The binder covered a largely hydrophobic stretch of helical surface on a prophage protein from Enterobacteriaceae, bordered by loops and acidic side chains.

Target sequence: MTLKIFLLLIVKMGGVMRDDRFNSLKQEFPGVPDDAADALSSMPELIRAAFFLLSTREYKSTGLDVLNIAADYAEYVAEARYRRKFPEDVSHA

Starting minibinder, 66 residues: MSEEEKKEALKEIKEYEKELERKYEGRDILKEMAGNSRLGRFVIKRLEKYIEAFKEDLEEFKEEVA

The predicted pose of the binder on its target:
Amino acid sequence: MTLKIFLLLIVKMGGVMRDDRFNSLKQEFPGVPDDAADALSSMPELIRAAFFLLSTREYKSTGLDVLNIAADYAEYVAEARYRRKFPEDVSHA
Amino acid sequence: MSEEEKKEALKEIKEYEKELERKYEGRDILKEMAGNSRLGRFVIKRLEKYIEAFKEDLEEFKEEVA
Repeated sequence: MTLKIFLLLIVKMGGVMRDDRFNSLKQEFPGVPDDAADALSSMPELIRAAFFLLSTREYKSTGLDVLNIAADYAEYVAEARYRRKFPEDVSHA
Repeated sequence: MSEEEKKEALKEIKEYEKELERKYEGRDILKEMAGNSRLGRFVIKRLEKYIEAFKEDLEEFKEEVA
């Protein structure tokens, strides 16, 4: 088995995100729910707001910032949910 | 710094100050569109940190030009 195949298998395993990145994201969202249902209920209006700002010349940089923050939040929530559902995979990291 | 370089820097400062105003306007639009949810309020707080960082960099540049 080549090193490339081995690395691909590690990436395909759930819980690939390193603890340091996960903790960094968690620190960026103190006190914010990490529940997927709450995230999905709130994401549509954030995405619509980002799109409006991006479509308006004067607010394009603000729209990019909002979209990047929303993406980081989505990544955090997805990883937090994965870690709750498959705690044994975190212990294998 | 030459007088010509200082004139150009002052023009850039004016442009950056206008961009700062646009950033606050964008923040206010986000408040209107998404400020009622817990996540929306948090995104607004994070965006305010980005705006503050921009403002601090601008104030530092203004001191260098002065």

The binder's first helix lay against target A49, F52, L53 and Y59. Its second covered target L46, I69 and Y73 and reached the segment from E28 to P33, while the connecting loop passed over target E45. Every structure and binding outcome here came from computation rather than experiment. Each round edited the reference, meaning the best design up to that point.

## Round 1: E25M, R27Y, L30V

Predicted affinity after E25M, R27Y and L30V stood below that of the starting reference. In the first helix, methionine still leaned on target Y59 but lost glutamate's hydrogen bond to it, and the shorter valine only grazed target V66. Position 27 stayed peripheral. Either weakened contact could have mattered.

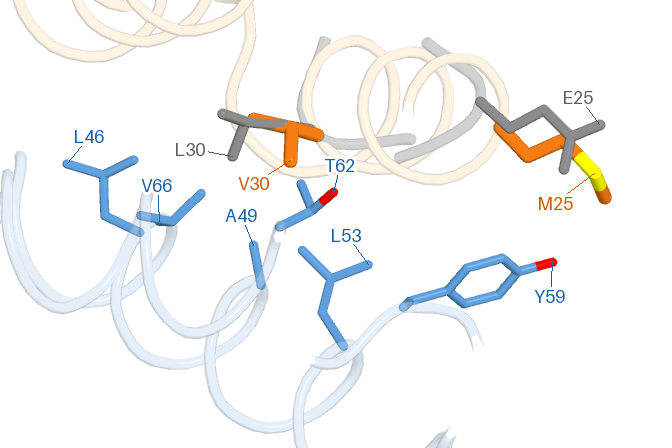
L30V and E25M near target L53, Y59 and V66, with old side chains gray, new ones orange and target residues blue. Only one of the repeated predictions is pictured each time, with dashes for its possible hydrogen bonds; a bond that most other predictions lack is treated as absent in the text.

## Round 2: E19A, V43I, R46Y

When E19A, V43I and R46Y were introduced, the modelled complex was weaker. Alanine gave up a faint contact with target S61, isoleucine kept valine's partners, and tyrosine hydrogen-bonded to target E28 while adding target F29. These contacts did not explain the loss.

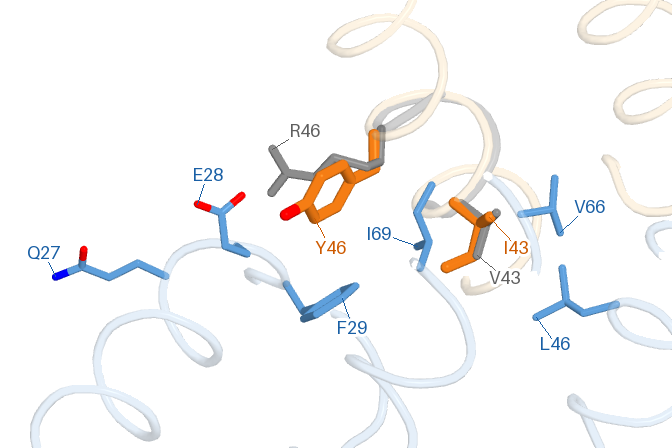
R46Y and V43I near target E28, F29, L46 and I69.

## Round 3: L47V

Taking on L47V brought a predicted improvement in binding. In the second helix, leucine had pressed against target T62 and D65, whereas valine only brushed the surface, and binder V43 now reached target V66. The smaller side chain may have let its neighbour settle onto hydrophobic ground. This design became the reference.

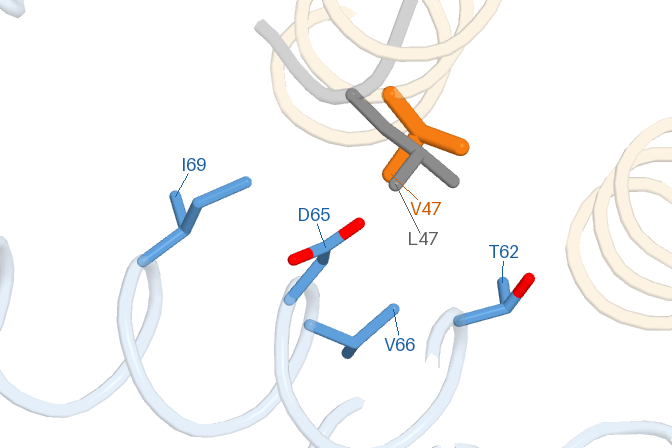
L47V beside target T62, D65, V66 and I69.

## Round 4: K23R, F42H, F61Y

Computed affinity after K23R, F42H and F61Y rose above the reference's, and all three were kept. Histidine retained phenylalanine's contacts with target F29 and V32 and hydrogen-bonded to the target E28 backbone, while binder R46 lost its bond there. Arginine preserved lysine's bond to target S61, and binder position 61 made no lasting contact. The polar ring was a plausible contributor, but was never tested alone.

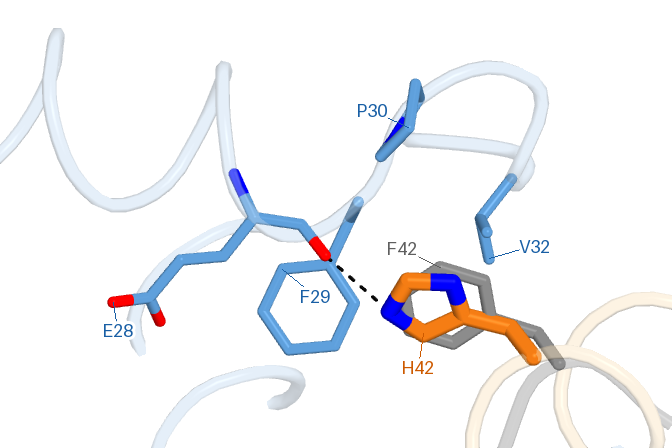
F42H beside target E28, F29, P30 and V32.

## Round 5: R38P

With R38P introduced, the complex was predicted to be about as tight, so the reference stayed. Arginine, early in the second helix, had bonded to the target G31 backbone and rested on target P33. Proline merely skimmed that loop, suggesting that these contacts were dispensable or that proline's rigidity compensated.

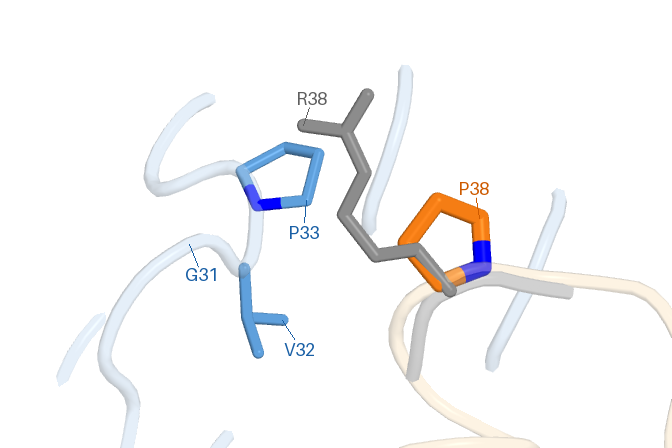
R38P beside target G31, V32 and P33.

## Round 6: R22I, A34R, R46S

Adopting R22I, A34R and R46S meant a large predicted loss of binding. Isoleucine added contact with target Y59, and the loop's new arginine formed a salt bridge with target E45 but lost alanine's contact with target L46. Serine gave up a salt bridge to target E28. Bulk in the loop may have cost more than the new charge pair returned, though the edits were not separated.

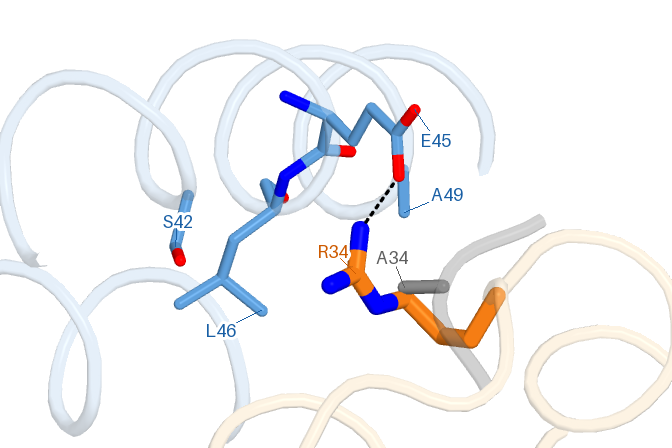
A34R near target S42, E45, L46 and A49.

## Round 7: G26P, I29L, R38Q

Expected affinity after G26P, I29L and R38Q fell far below the reference's. Glutamine kept arginine's contacts, but leucine lost isoleucine's hold on target F52 and L53. Proline met target Y59 and T62, yet it lacks the backbone hydrogen-bond donor that a helix normally uses. Lost hydrophobic packing and a strained first helix were both possible causes.

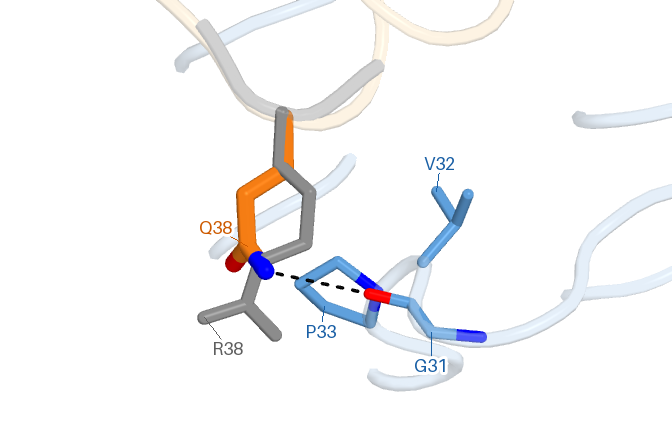
R38Q beside target G31, V32 and P33.

## Round 8: G26H, M33E, A34N

When G26H, M33E and A34N went in, the predicted complex was far weaker. The binder could not be placed reliably, so its new contacts were unknown. The edits put bulk or charge where the reference faced target L46, A49, F52 and L53, which may have suited that nonpolar patch poorly.

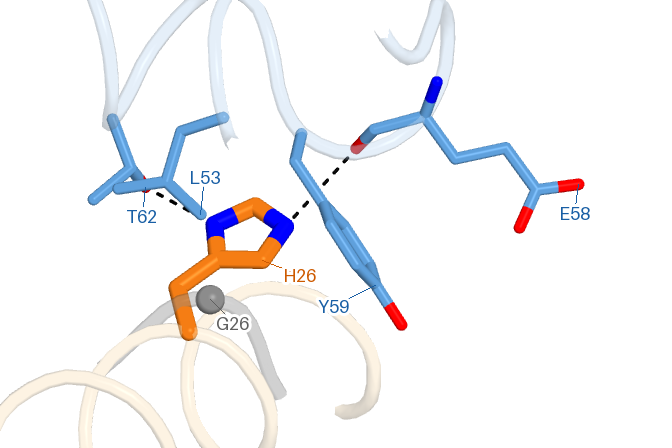
G26H with target L53, E58, Y59 and T62.

## Round 9: M33W

Giving the binder M33W resulted in a computed loss of binding. At the end of the first helix, tryptophan kept methionine's contacts with target A49 and F52 and added target R48. A broad, rigid ring perhaps fitted less comfortably than a flexible chain, despite touching more of the target.

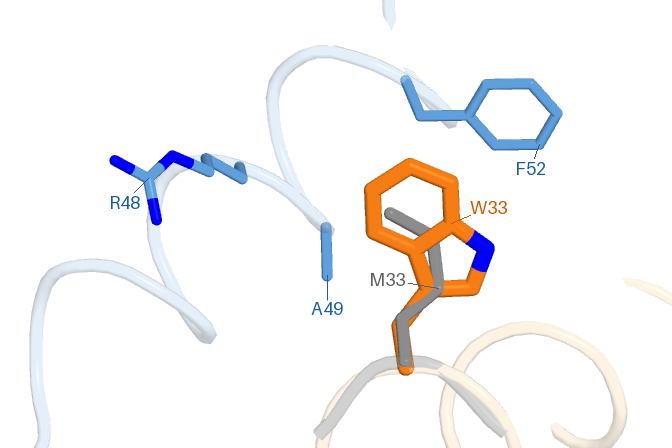
M33W against target R48, A49 and F52.

## Round 10: R46Y

Predicted affinity after R46Y alone stood below the reference's. Tyrosine bonded to the target E28 backbone but lost arginine's salt bridge to that residue and its packing against target I69. Together with round 2, this suggested that an aromatic ring suited the site less well than an aliphatic chain.

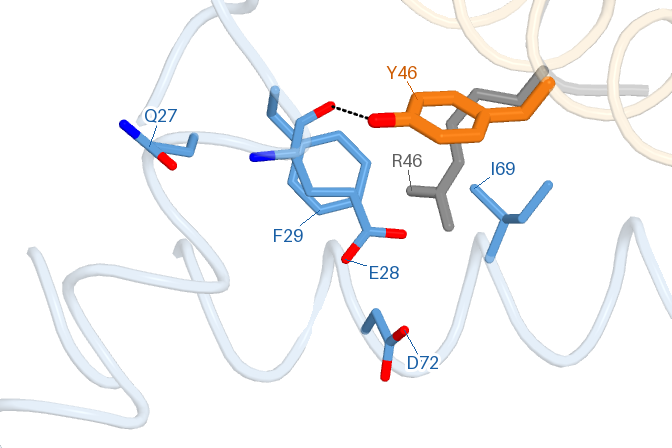
R46Y near target E28, F29 and I69.

## Round 11: R22N, R46K

Once R22N and R46K were introduced, the modelled complex was tighter, and this design became the reference. Asparagine stayed against target E58, while lysine kept both the salt bridge to target E28 and the contact with target I69. The hydrogen bond to target S61 passed from binder R23 to binder E19. Such similar contacts left the gain unexplained, and neither edit could be credited alone.

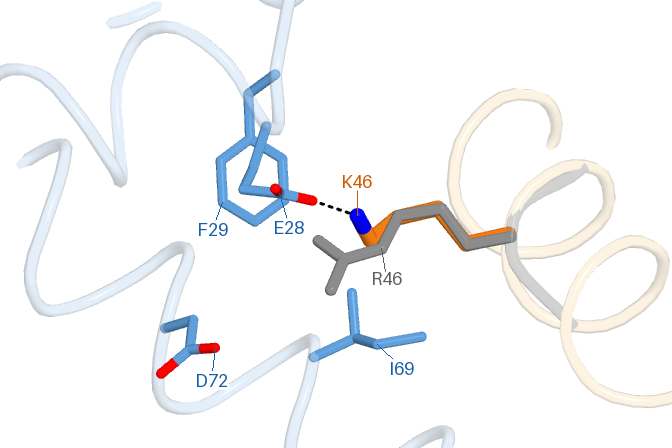
R46K near target E28, F29, I69 and D72.

## Round 12: M33K, E63A

Taking on M33K and E63A left predicted binding essentially unchanged, and neither was kept. Lysine lay against target A49 and F52 as methionine had, probably using the hydrocarbon part of its flexible chain. Binder position 63 had no stable contact before or after.

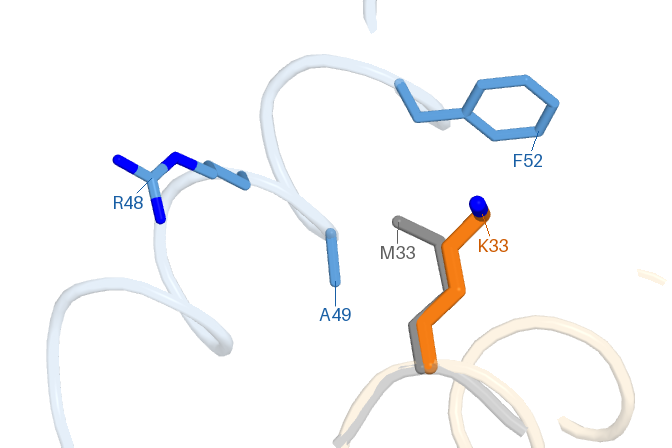
M33K against target R48, A49 and F52.

## Round 13: A34T

Computed affinity after A34T stood about level with that of the reference, which was retained. Threonine preserved alanine's contacts with target E45 and L46, so this loop position apparently had room for a modest enlargement.

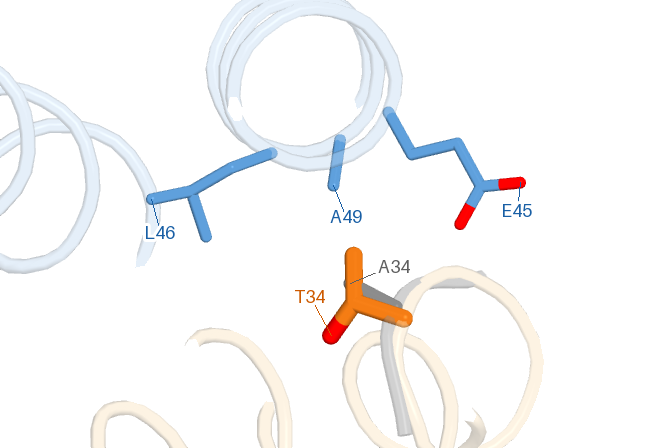
A34T near target E45, L46 and A49.

## Round 14: N36S

When N36S was introduced, the predicted strength of the complex hardly differed, and the edit was dropped. Both small polar side chains only brushed target E45 from the loop, which probably left little to gain or lose.

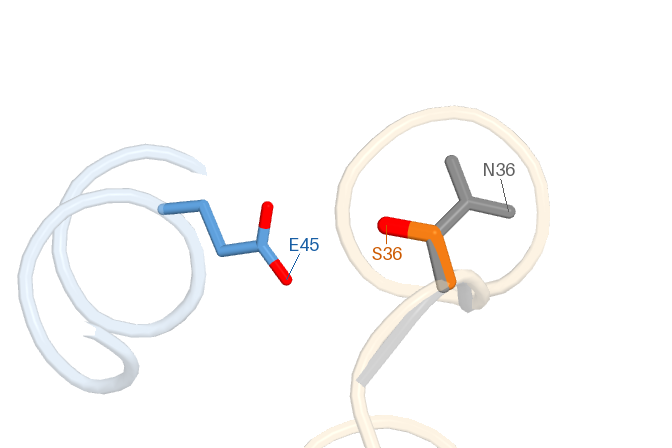
N36S beside target E45.

## Round 15: A34Y

Adopting A34Y produced a large loss of modelled binding. Tyrosine still touched target E45 and L46 and added a hydrogen bond to the target S42 backbone. However, binder S37 lost its bond to target E45, and binder L39 lost target S42 and M43. The ring seemed to push its neighbours out of place, so the new bond came at a price.

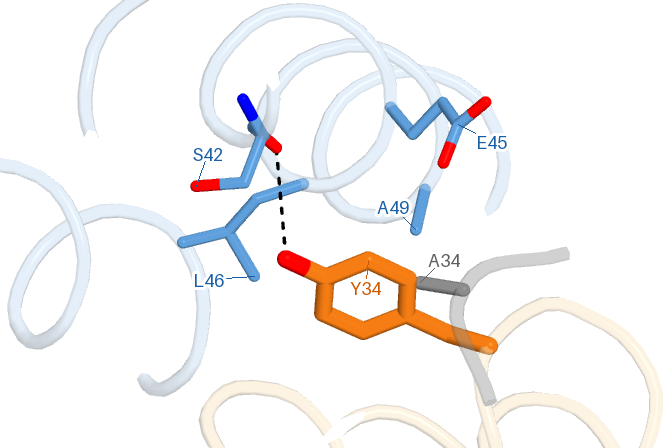
A34Y near target S42, E45, L46 and A49.

## Round 16: N22K, L30M, R38Y

Expected affinity after N22K, L30M and R38Y was lower than the reference's. Lysine added target Y59 and methionine added target L53, while tyrosine lost the bond to target G31. Since round 5 had tolerated losing that bond, indirect changes may have mattered more: binder A34 left target L46, and binder L39 left target V32 and M43.

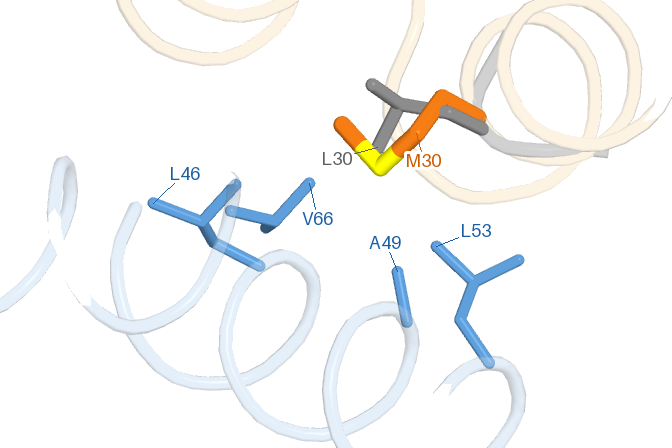
L30M among target L46, A49, L53 and V66.

## Round 17: E25I, G26A, K46I

With E25I, G26A and K46I in place, the computed complex was about equally tight, and the reference stood. The isoleucines kept packing against target Y59 and I69 but gave up the hydrogen bond to the former and the salt bridge to target E28. Alanine met target Y59 and T62 more fully than glycine had. Either those polar links were worth little or the added packing offset them.

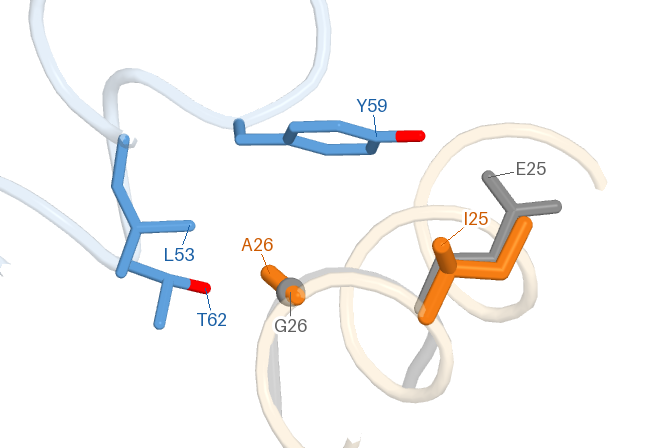
G26A and E25I near target L53, Y59 and T62.

## Round 18: M33H, S37H, H42W

Giving the binder M33H, S37H and H42W led to a large predicted loss of binding. Binder H33 lost methionine's contact with target F52, while binder H37 kept serine's bond to target E45. Tryptophan reached target I69 but dropped the bond to the target E28 backbone. Binder A34 also lost its packing, suggesting that the new rings together displaced the loop.

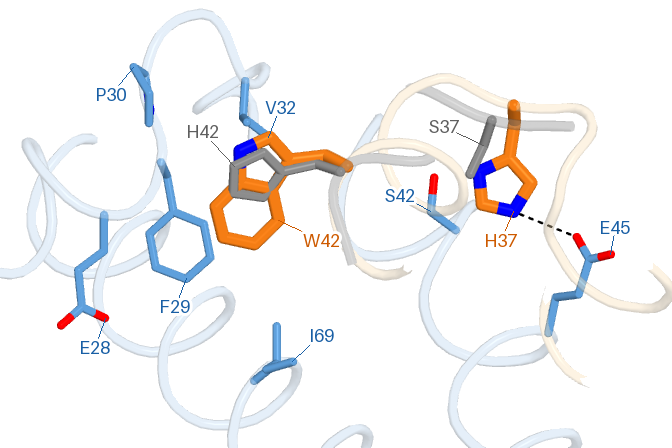
H42W and S37H near target E28, F29, V32, E45 and I69.

## The resulting design

The best design came from round 11 and carried R22N, K23R, F42H, R46K, L47V and F61Y. Its predicted binding was far better than the start's, and its interface was modelled with confidence.

Final sequence: MSEEEKKEALKEIKEYEKELENRYEGRDILKEMAGNSRLGRHVIKKVEKYIEAFKEDLEEYKEEVA

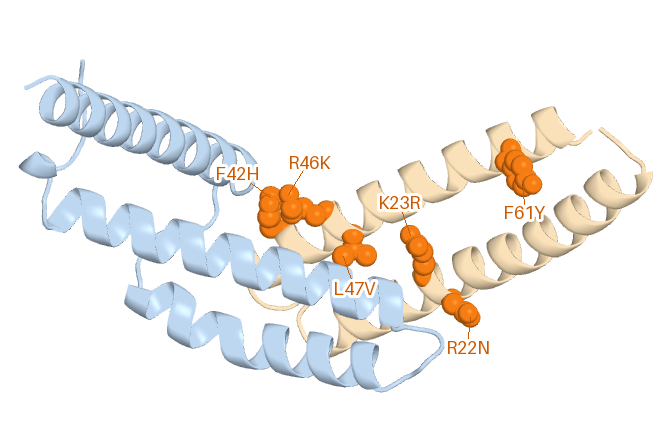
The final complex, with the target pale blue, the binder pale orange and side chains that differ from the start as orange spheres.

The predictions favored a hydrophobic centre, with binder I29, L30 and M33 over target A49, F52, L53 and V66, and binder L39, V43 and Y50 over target L46, I69 and Y73. Valine was preferred to leucine at binder position 47, and position 33 did best with a flexible chain, methionine or lysine. Position 34 called for something small, alanine or threonine.

At the rim, the favored design placed binder H42 and K46 by target E28 and binder N22 by target E58, although these arrived in combinations and the salt bridge appeared replaceable. The predictions argued directly against tryptophan at binder position 33 and tyrosine at 34 or 46, and less certainly against proline or histidine at 26. Above all, they favored side chains that fitted the available space and left their neighbours' packing intact.